The binder covers a surface of a type 11 methyltransferase from an unclassified Mesorhizobium, made up of one face of a helix, a neighboring strand and a second strand near the end of the chain. Every structure and outcome here comes from a computer prediction, and none has been measured.

Target sequence: MDMLPSQNALKRGAEYRIKASYALDGDANRVADYYHEWADSYELDVDRARYCGHVIVAELAGAVQASYIERTRAATTVLDAGCGTGLVGIQLGHLGFRLIDGFDLSETMAEMARQTGTYRNIVGNVDLNMPLLDYSSASYDITVCCGVFALGHVRPDRLRELARVTRPNGFVVVSACTNYARETLFQDEVLHLQNAGVVAPAQCLSDGRYLEGEDAHYWVLRVPDQPLRQQIRRICSVQQPD

Starting minibinder, 74 residues: MKKKYEVFISYTNKPTSEEFIELVKLQAEIDKIMEKMDPDNEEELLKKVKKNAEEIVEKFGKKGVKAELIEYIE

Predicted starting complex, target first:
């Protein structure tokens, strides 16, 4: 019998494959090829890395639905942008969401997500770095995007496209890896969208848990009922002394 | 009708994910209150909004909550 890899060796392999994805340059062919080859072991690797981003994003979508959306959870429409193997969709299904669509750049990942049985519609070969021509404006109550705003993947300006496909008074819930946010200045893009009136003043959990040894920011963005440009002015600020 | 004002709350200290989920829910309650406020005049509306913001901050004071009054300008 050949010796099996130790648990430490499996964990180092998982960490290596996760970090190697950060070098993909956002090139659609390289990203699609990498995830095609990674698809079979992806879920084991991220589990070994103690991935929890999908749980946090799903729970935030649940809180948003319960607090803001007057339809039942089962009637609330959700887009899982960059769904991968469907980890977020599984969590959303457990929380009672039933109308969940997804897309991913990798057809192999999308097929795995489709096989979960959680999604209404899954489309592969959809590149978020390009205009989402098959996705109409204001089509979803909630758009989630977890693990996609990461080094080597997607530009910050695609956040506007996620807002576009989300209905007025709907929500965009995203994770942005801390290293990605620092290198791309992701917060500046959120502020630009806020100042342009594309999103309301944003709520952010900074440096939340994401993977073992890696944090992410979690953003909750409401699409205002008039997505035209508008300026905001802070009139006063009230807080307890430090 | 288009919203003119809102109160935006946030933690000044890093919250847990559970605390952040609670903040999302509280923000929604505030948004609902703000949408029900009919302005008799701008001064009266702003006074009411400032009072609400102060009550929110006092309620969560030890947890380091900040409230900002925001005006949407067209």

Each mutant is made from the best design so far, the incumbent, and compared with it.

## Positions 9, 62 and 73

What comes of leucine in place of Ile9 and glutamate in place of both Lys62 and Ile73? The score is about level, so the incumbent stays. Binder positions 9 and 62 make no steady contact, while position 73 shifts its backbone hydrogen bond from target Gln231 to Gln230, perhaps an even trade.

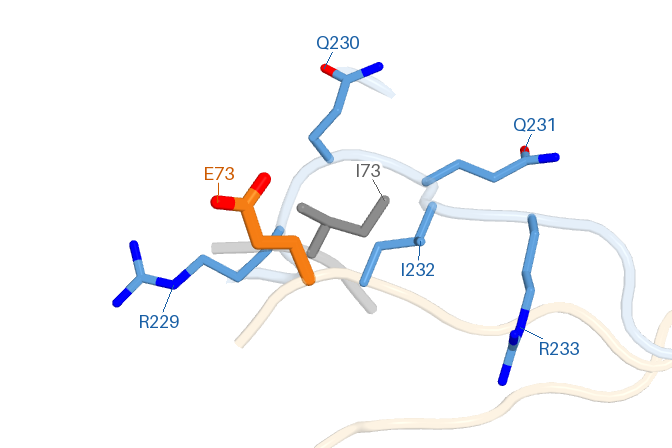
Glutamate in place of Ile73 near target Gln230 and Gln231, with the old side chain gray, the new orange and the target blue. Dashes in these pictures mark polar contacts in a single prediction; the text goes by what most predictions agree on, which may be fewer bonds.

## Positions 5 and 66

How does the binder fare with valine in place of Tyr5 and arginine in place of Lys66? It is predicted to bind worse. These strand positions still touch target Ile235 and Gln239, respectively, so their contacts do not explain the decline.

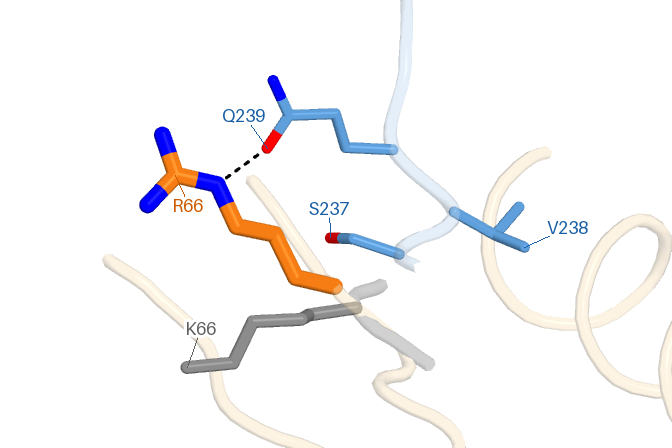
Arginine in place of Lys66, near target Val238 and Gln239.

## Positions 27 and 50

What about asparagine in place of Gln27 and histidine in place of Lys50? The pair is computed to be unfavorable. In the binder's first helix, the shorter Asn27 hardly reaches target Gln203; in its second, position 50 switches from target Cys236 to Val238. Either change could be responsible.

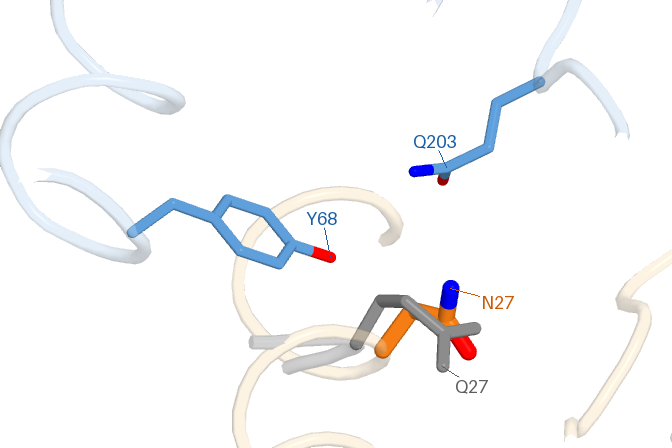
Asparagine in place of Gln27, with target Tyr68 and Gln203.

## Positions 57, 70 and 72

What follows from leucine in place of Val57, tyrosine in place of Ile70 and isoleucine in place of Tyr72? Predicted binding hardly moves, and none is kept. Binder Leu57 loses target Val238 and Gln239, while on the binder's second strand Tyr70 trades target Pro201 for Arg234 and Ile72 adds target Gln230. Gains and losses may cancel.

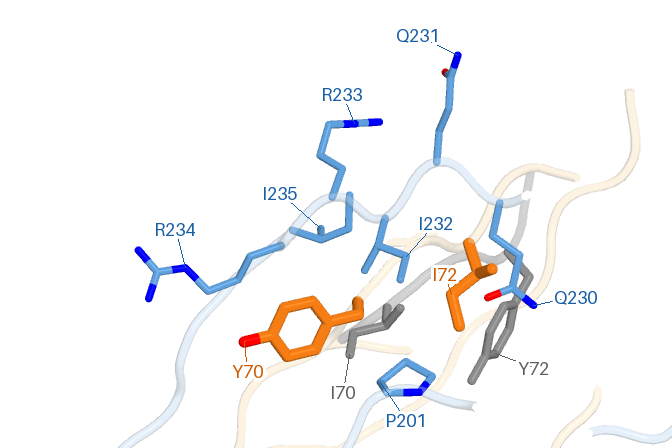
Tyrosine in place of Ile70 and isoleucine in place of Tyr72, near target Pro201, Ile232 and Arg234.

## Positions 20 and 27

How does the first helix take tyrosine in place of Phe20 and isoleucine in place of Gln27? This mutant is far inferior by the score. Binder Tyr20 keeps target Leu60 and Leu205 but loses Gln203, Cys204 and Val220, possibly because its hydroxyl suits this largely nonpolar patch poorly. Binder Ile27 still meets target Gln203, but has no polar group and may share the blame.

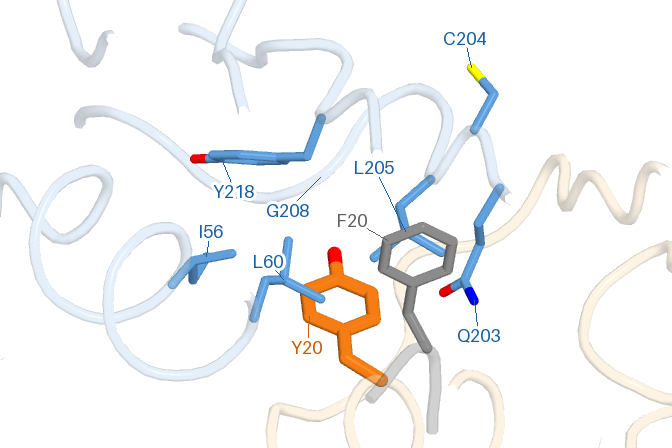
Tyrosine in place of Phe20, among target Leu60, Gln203 and Leu205.

## Positions 20 and 73

What happens with leucine in place of Phe20 and glutamate in place of Ile73? The mutant is predicted to bind far better and becomes the incumbent. Binder Leu20 only grazes target Glu59, Leu60 and Ala63, and binder Glu73 keeps the backbone bond to target Gln231. The binder's first strand gains packing against target Ala200 and Cys204, and its Lys4 forms a salt bridge with target Asp225. Removing the ring may let that strand settle, though neither substitution is tested alone.

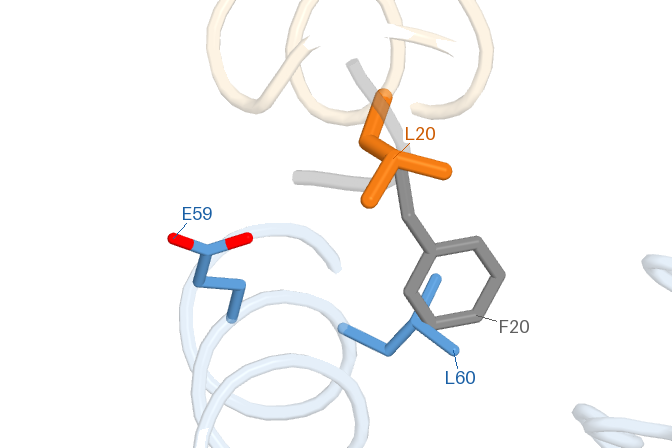
Leucine in place of Phe20 near target Glu59 and Leu60, with the old binder laid onto the new pose.

## Positions 11 and 24

What is the effect of threonine in place of Tyr11 and glutamine in place of Val24? It is computed to be highly unfavorable. Binder Thr11 keeps its strand pairing but loses tyrosine's hydrogen bond to target Gln203. Binder Gln24 gains hydrogen bonds yet gives up packing against target Val64 and Tyr68, and burying an amide may cost more than those bonds repay.

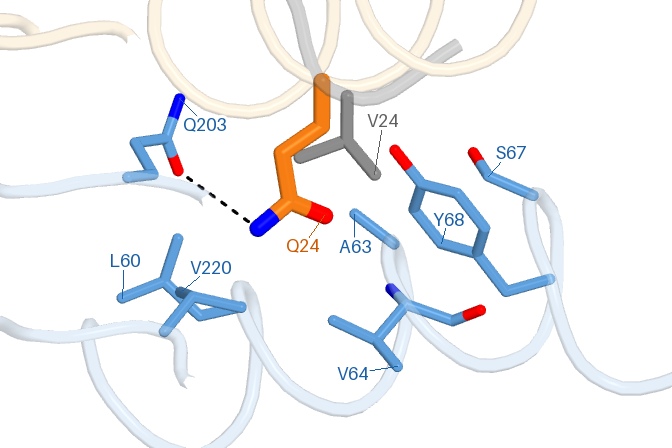
Glutamine in place of Val24, among target Ala63, Val64, Tyr68 and Gln203.

## Positions 61 and 67

Where do asparagine in place of Gly61 and glycine in place of Ala67 lead? Predicted binding is much worse. Binder position 61 still only skims target Gln240, and binder Gly67 retains the backbone bond to target Val238, but hydrogen bonds to target Tyr68 and Gln231 disappear elsewhere. Glycine's flexibility may loosen the second strand, though the local contacts offer no explanation.

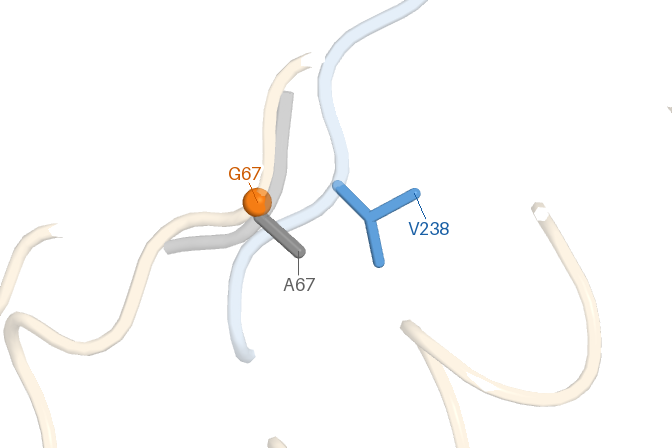
Glycine in place of Ala67, beside target Val238.

## Positions 24 and 61

What about tyrosine in place of Val24 with glutamine in place of Gly61? By the score this is far inferior, and the binder can no longer be placed reliably. Binder Val24 sits against target Ala63, Val64 and Tyr68 in the incumbent, so a large ring may not fit, but that remains a guess.

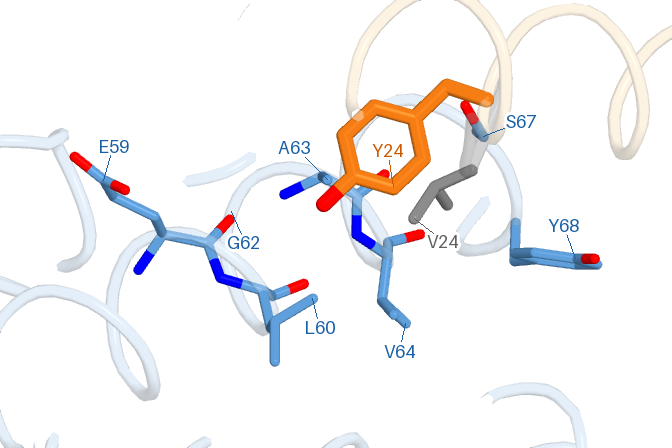
Tyrosine in place of Val24, laid onto the earlier design's pose near target Ala63, Val64 and Tyr68.

## Positions 11 and 25

How do tryptophan in place of Tyr11 and tyrosine in place of Lys25 perform? The mutant is predicted to bind worse. Like threonine, binder Trp11 preserves the backbone pairing but loses the hydrogen bond to target Gln203, suggesting that tyrosine's hydroxyl matters. Binder position 25 only brushes target Ser67 either way.

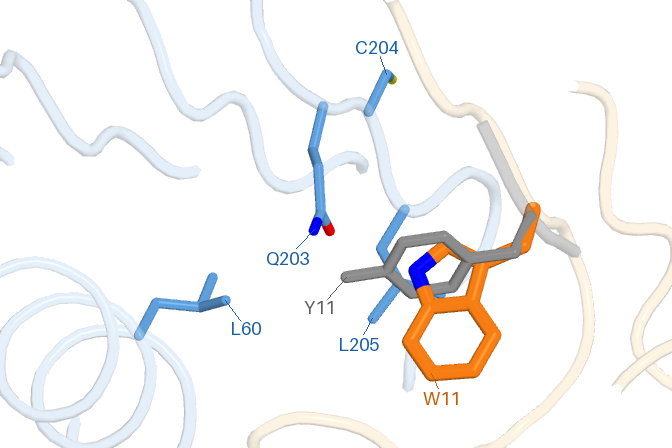
Tryptophan in place of Tyr11, with target Gln203, Cys204 and Leu205.

## Positions 28 and 31

What does methionine in place of both Ala28 and Asp31 do? It is computed to be strongly unfavorable. Binder Met28 reaches additional target residues, Val64 and Phe171, but both helix positions lose their hydrogen bonds to target Tyr68. Binder Phe8 also loses target Ala202 and Gln203, so the added bulk may disturb the neighboring strand.

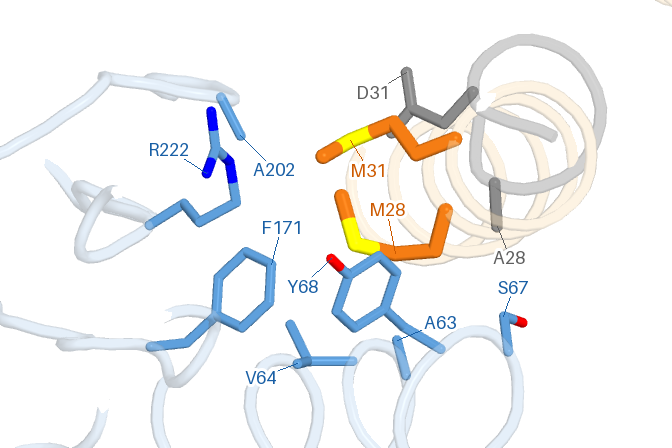
Methionine in place of Ala28 and Asp31, near target Val64, Tyr68 and Phe171.

## Positions 9, 14 and 62

What results from leucine in place of both Ile9 and Lys14, with glutamate in place of Lys62? This mutant is superior by the score and takes over as incumbent. In a binder loop, position 14 exchanges contacts that include a salt bridge to target Asp215 for nonpolar packing against target Ile56 and Leu205. Binder position 9 keeps its backbone bonds to target Ala202 and Cys204, and position 62 still lacks a steady partner. Burying Leu14 is a plausible cause, although it is not tested separately.

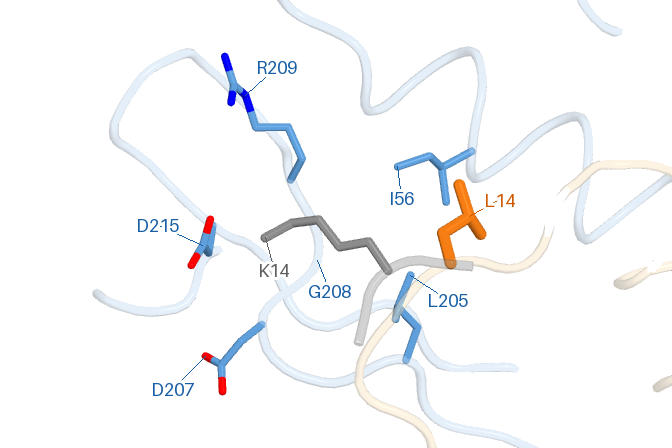
Leucine in place of Lys14, with target Ile56, Leu205 and Asp215.

## Positions 27, 65 and 67

What changes with threonine in place of Gln27, alanine in place of Val65 and valine in place of Ala67? The set is computed to be roughly neutral and is not kept. Binder Thr27 loses a hydrogen bond to target Ala202 but holds the one to Gln203. Binder Ala65 stays peripheral, and binder Val67 still pairs with target Val238, so perhaps enough is preserved.

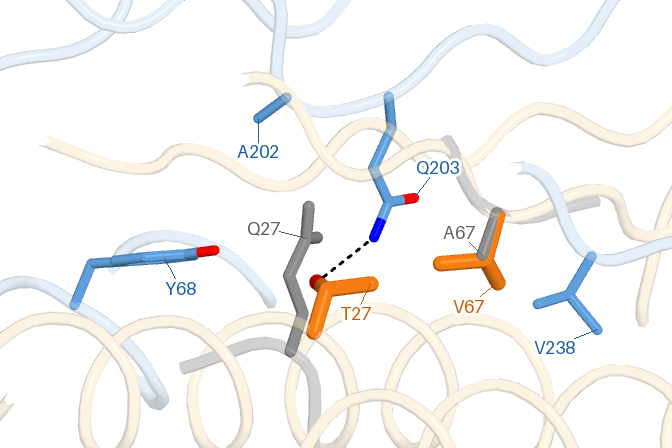
Threonine in place of Gln27 and valine in place of Ala67, with target Ala202, Gln203 and Val238.

## Positions 51 and 63

How does the second helix respond to glutamate in place of Lys51 and leucine in place of Lys63? The mutant is predicted to bind far worse, and it sits differently on the target. Neither position has a steady target contact before or after, so the contacts leave this unexplained.

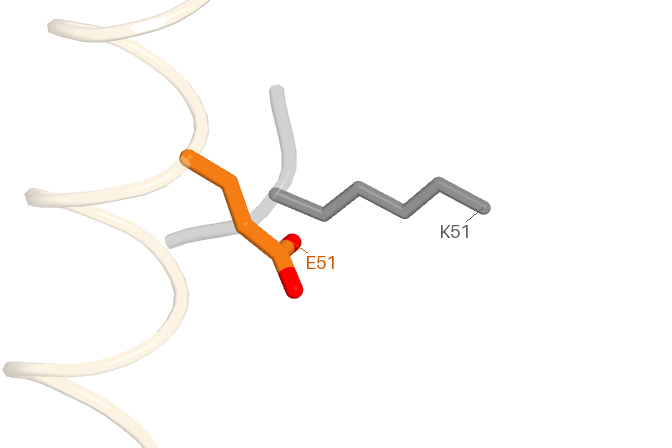
Glutamate in place of Lys51, with no target residue close enough to draw.

## Positions 25 and 54

What comes of arginine in place of both Lys25 and Glu54? The score is essentially unchanged, and the incumbent stands. Binder Arg25 loses a backbone hydrogen bond to target Ser67, while binder Arg54 extends its packing from target Val238 to Gln240 and Pro241, which may compensate.

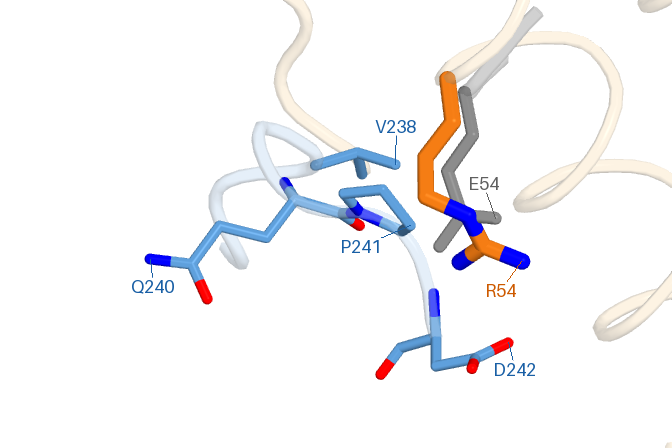
Arginine in place of Glu54, near target Val238, Gln240 and Pro241.

## Positions 14 and 20

What about glutamine in place of Leu14 and methionine in place of Leu20? Binding is predicted to be about the same, and neither is adopted. Binder Gln14 leaves target Ile56 and Leu205 to hydrogen-bond with the backbone of target Arg209, while binder Met20 still rests on target Glu59 and Leu60. The loop thus seems to have a polar option too.

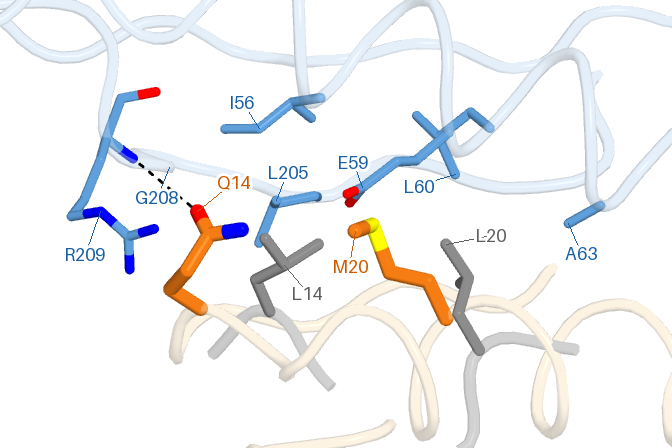
Glutamine in place of Leu14 and methionine in place of Leu20, with target Ile56, Leu60 and Arg209.

## What the predictions favor

The best design carries Leu9, Leu14, Leu20, Glu62 and Glu73. It has a confidently modelled interface and is predicted to bind far better than the start.

Final sequence: MKKKYEVFLSYTNLPTSEELIELVKLQAEIDKIMEKMDPDNEEELLKKVKKNAEEIVEKFGEKGVKAELIEYEE

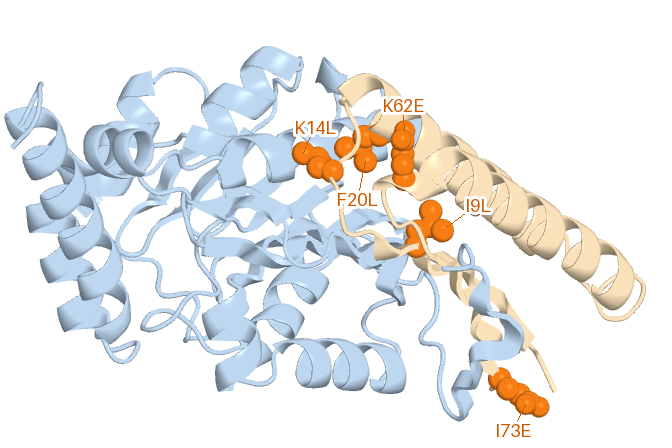
The final complex, with the target pale blue, the binder pale orange and side chains that differ from the start as orange spheres.

The predictions favor backbone pairing along both target strands: binder positions 9 and 11 with target Ala202, Cys204 and Ser206, and binder positions 67, 69, 71 and 73 with the target stretch from Gln231 to Val238. On the binder's strands, aromatic Phe8 and Tyr11 supply packing, and Glu6 and Glu68 form salt bridges with target Arg222 and Arg234.

Against the target helix, the favored binder has leucine or methionine at 20, compact valine at 24 and alanine at 28. Its Tyr11 and a polar residue at 27 hydrogen-bond to target Gln203, and its Asp31 to target Tyr68. Leucine suits binder position 14, though glutamine appears tolerated.

Because substitutions come in groups, the cautions are inferences. In the binder, the predictions argue against rings at 20, bulky or polar residues at 24, replacing Tyr11, methionines at 28 and 31, and glycine at 67. Even positions with no steady target contact cannot be assumed free to change.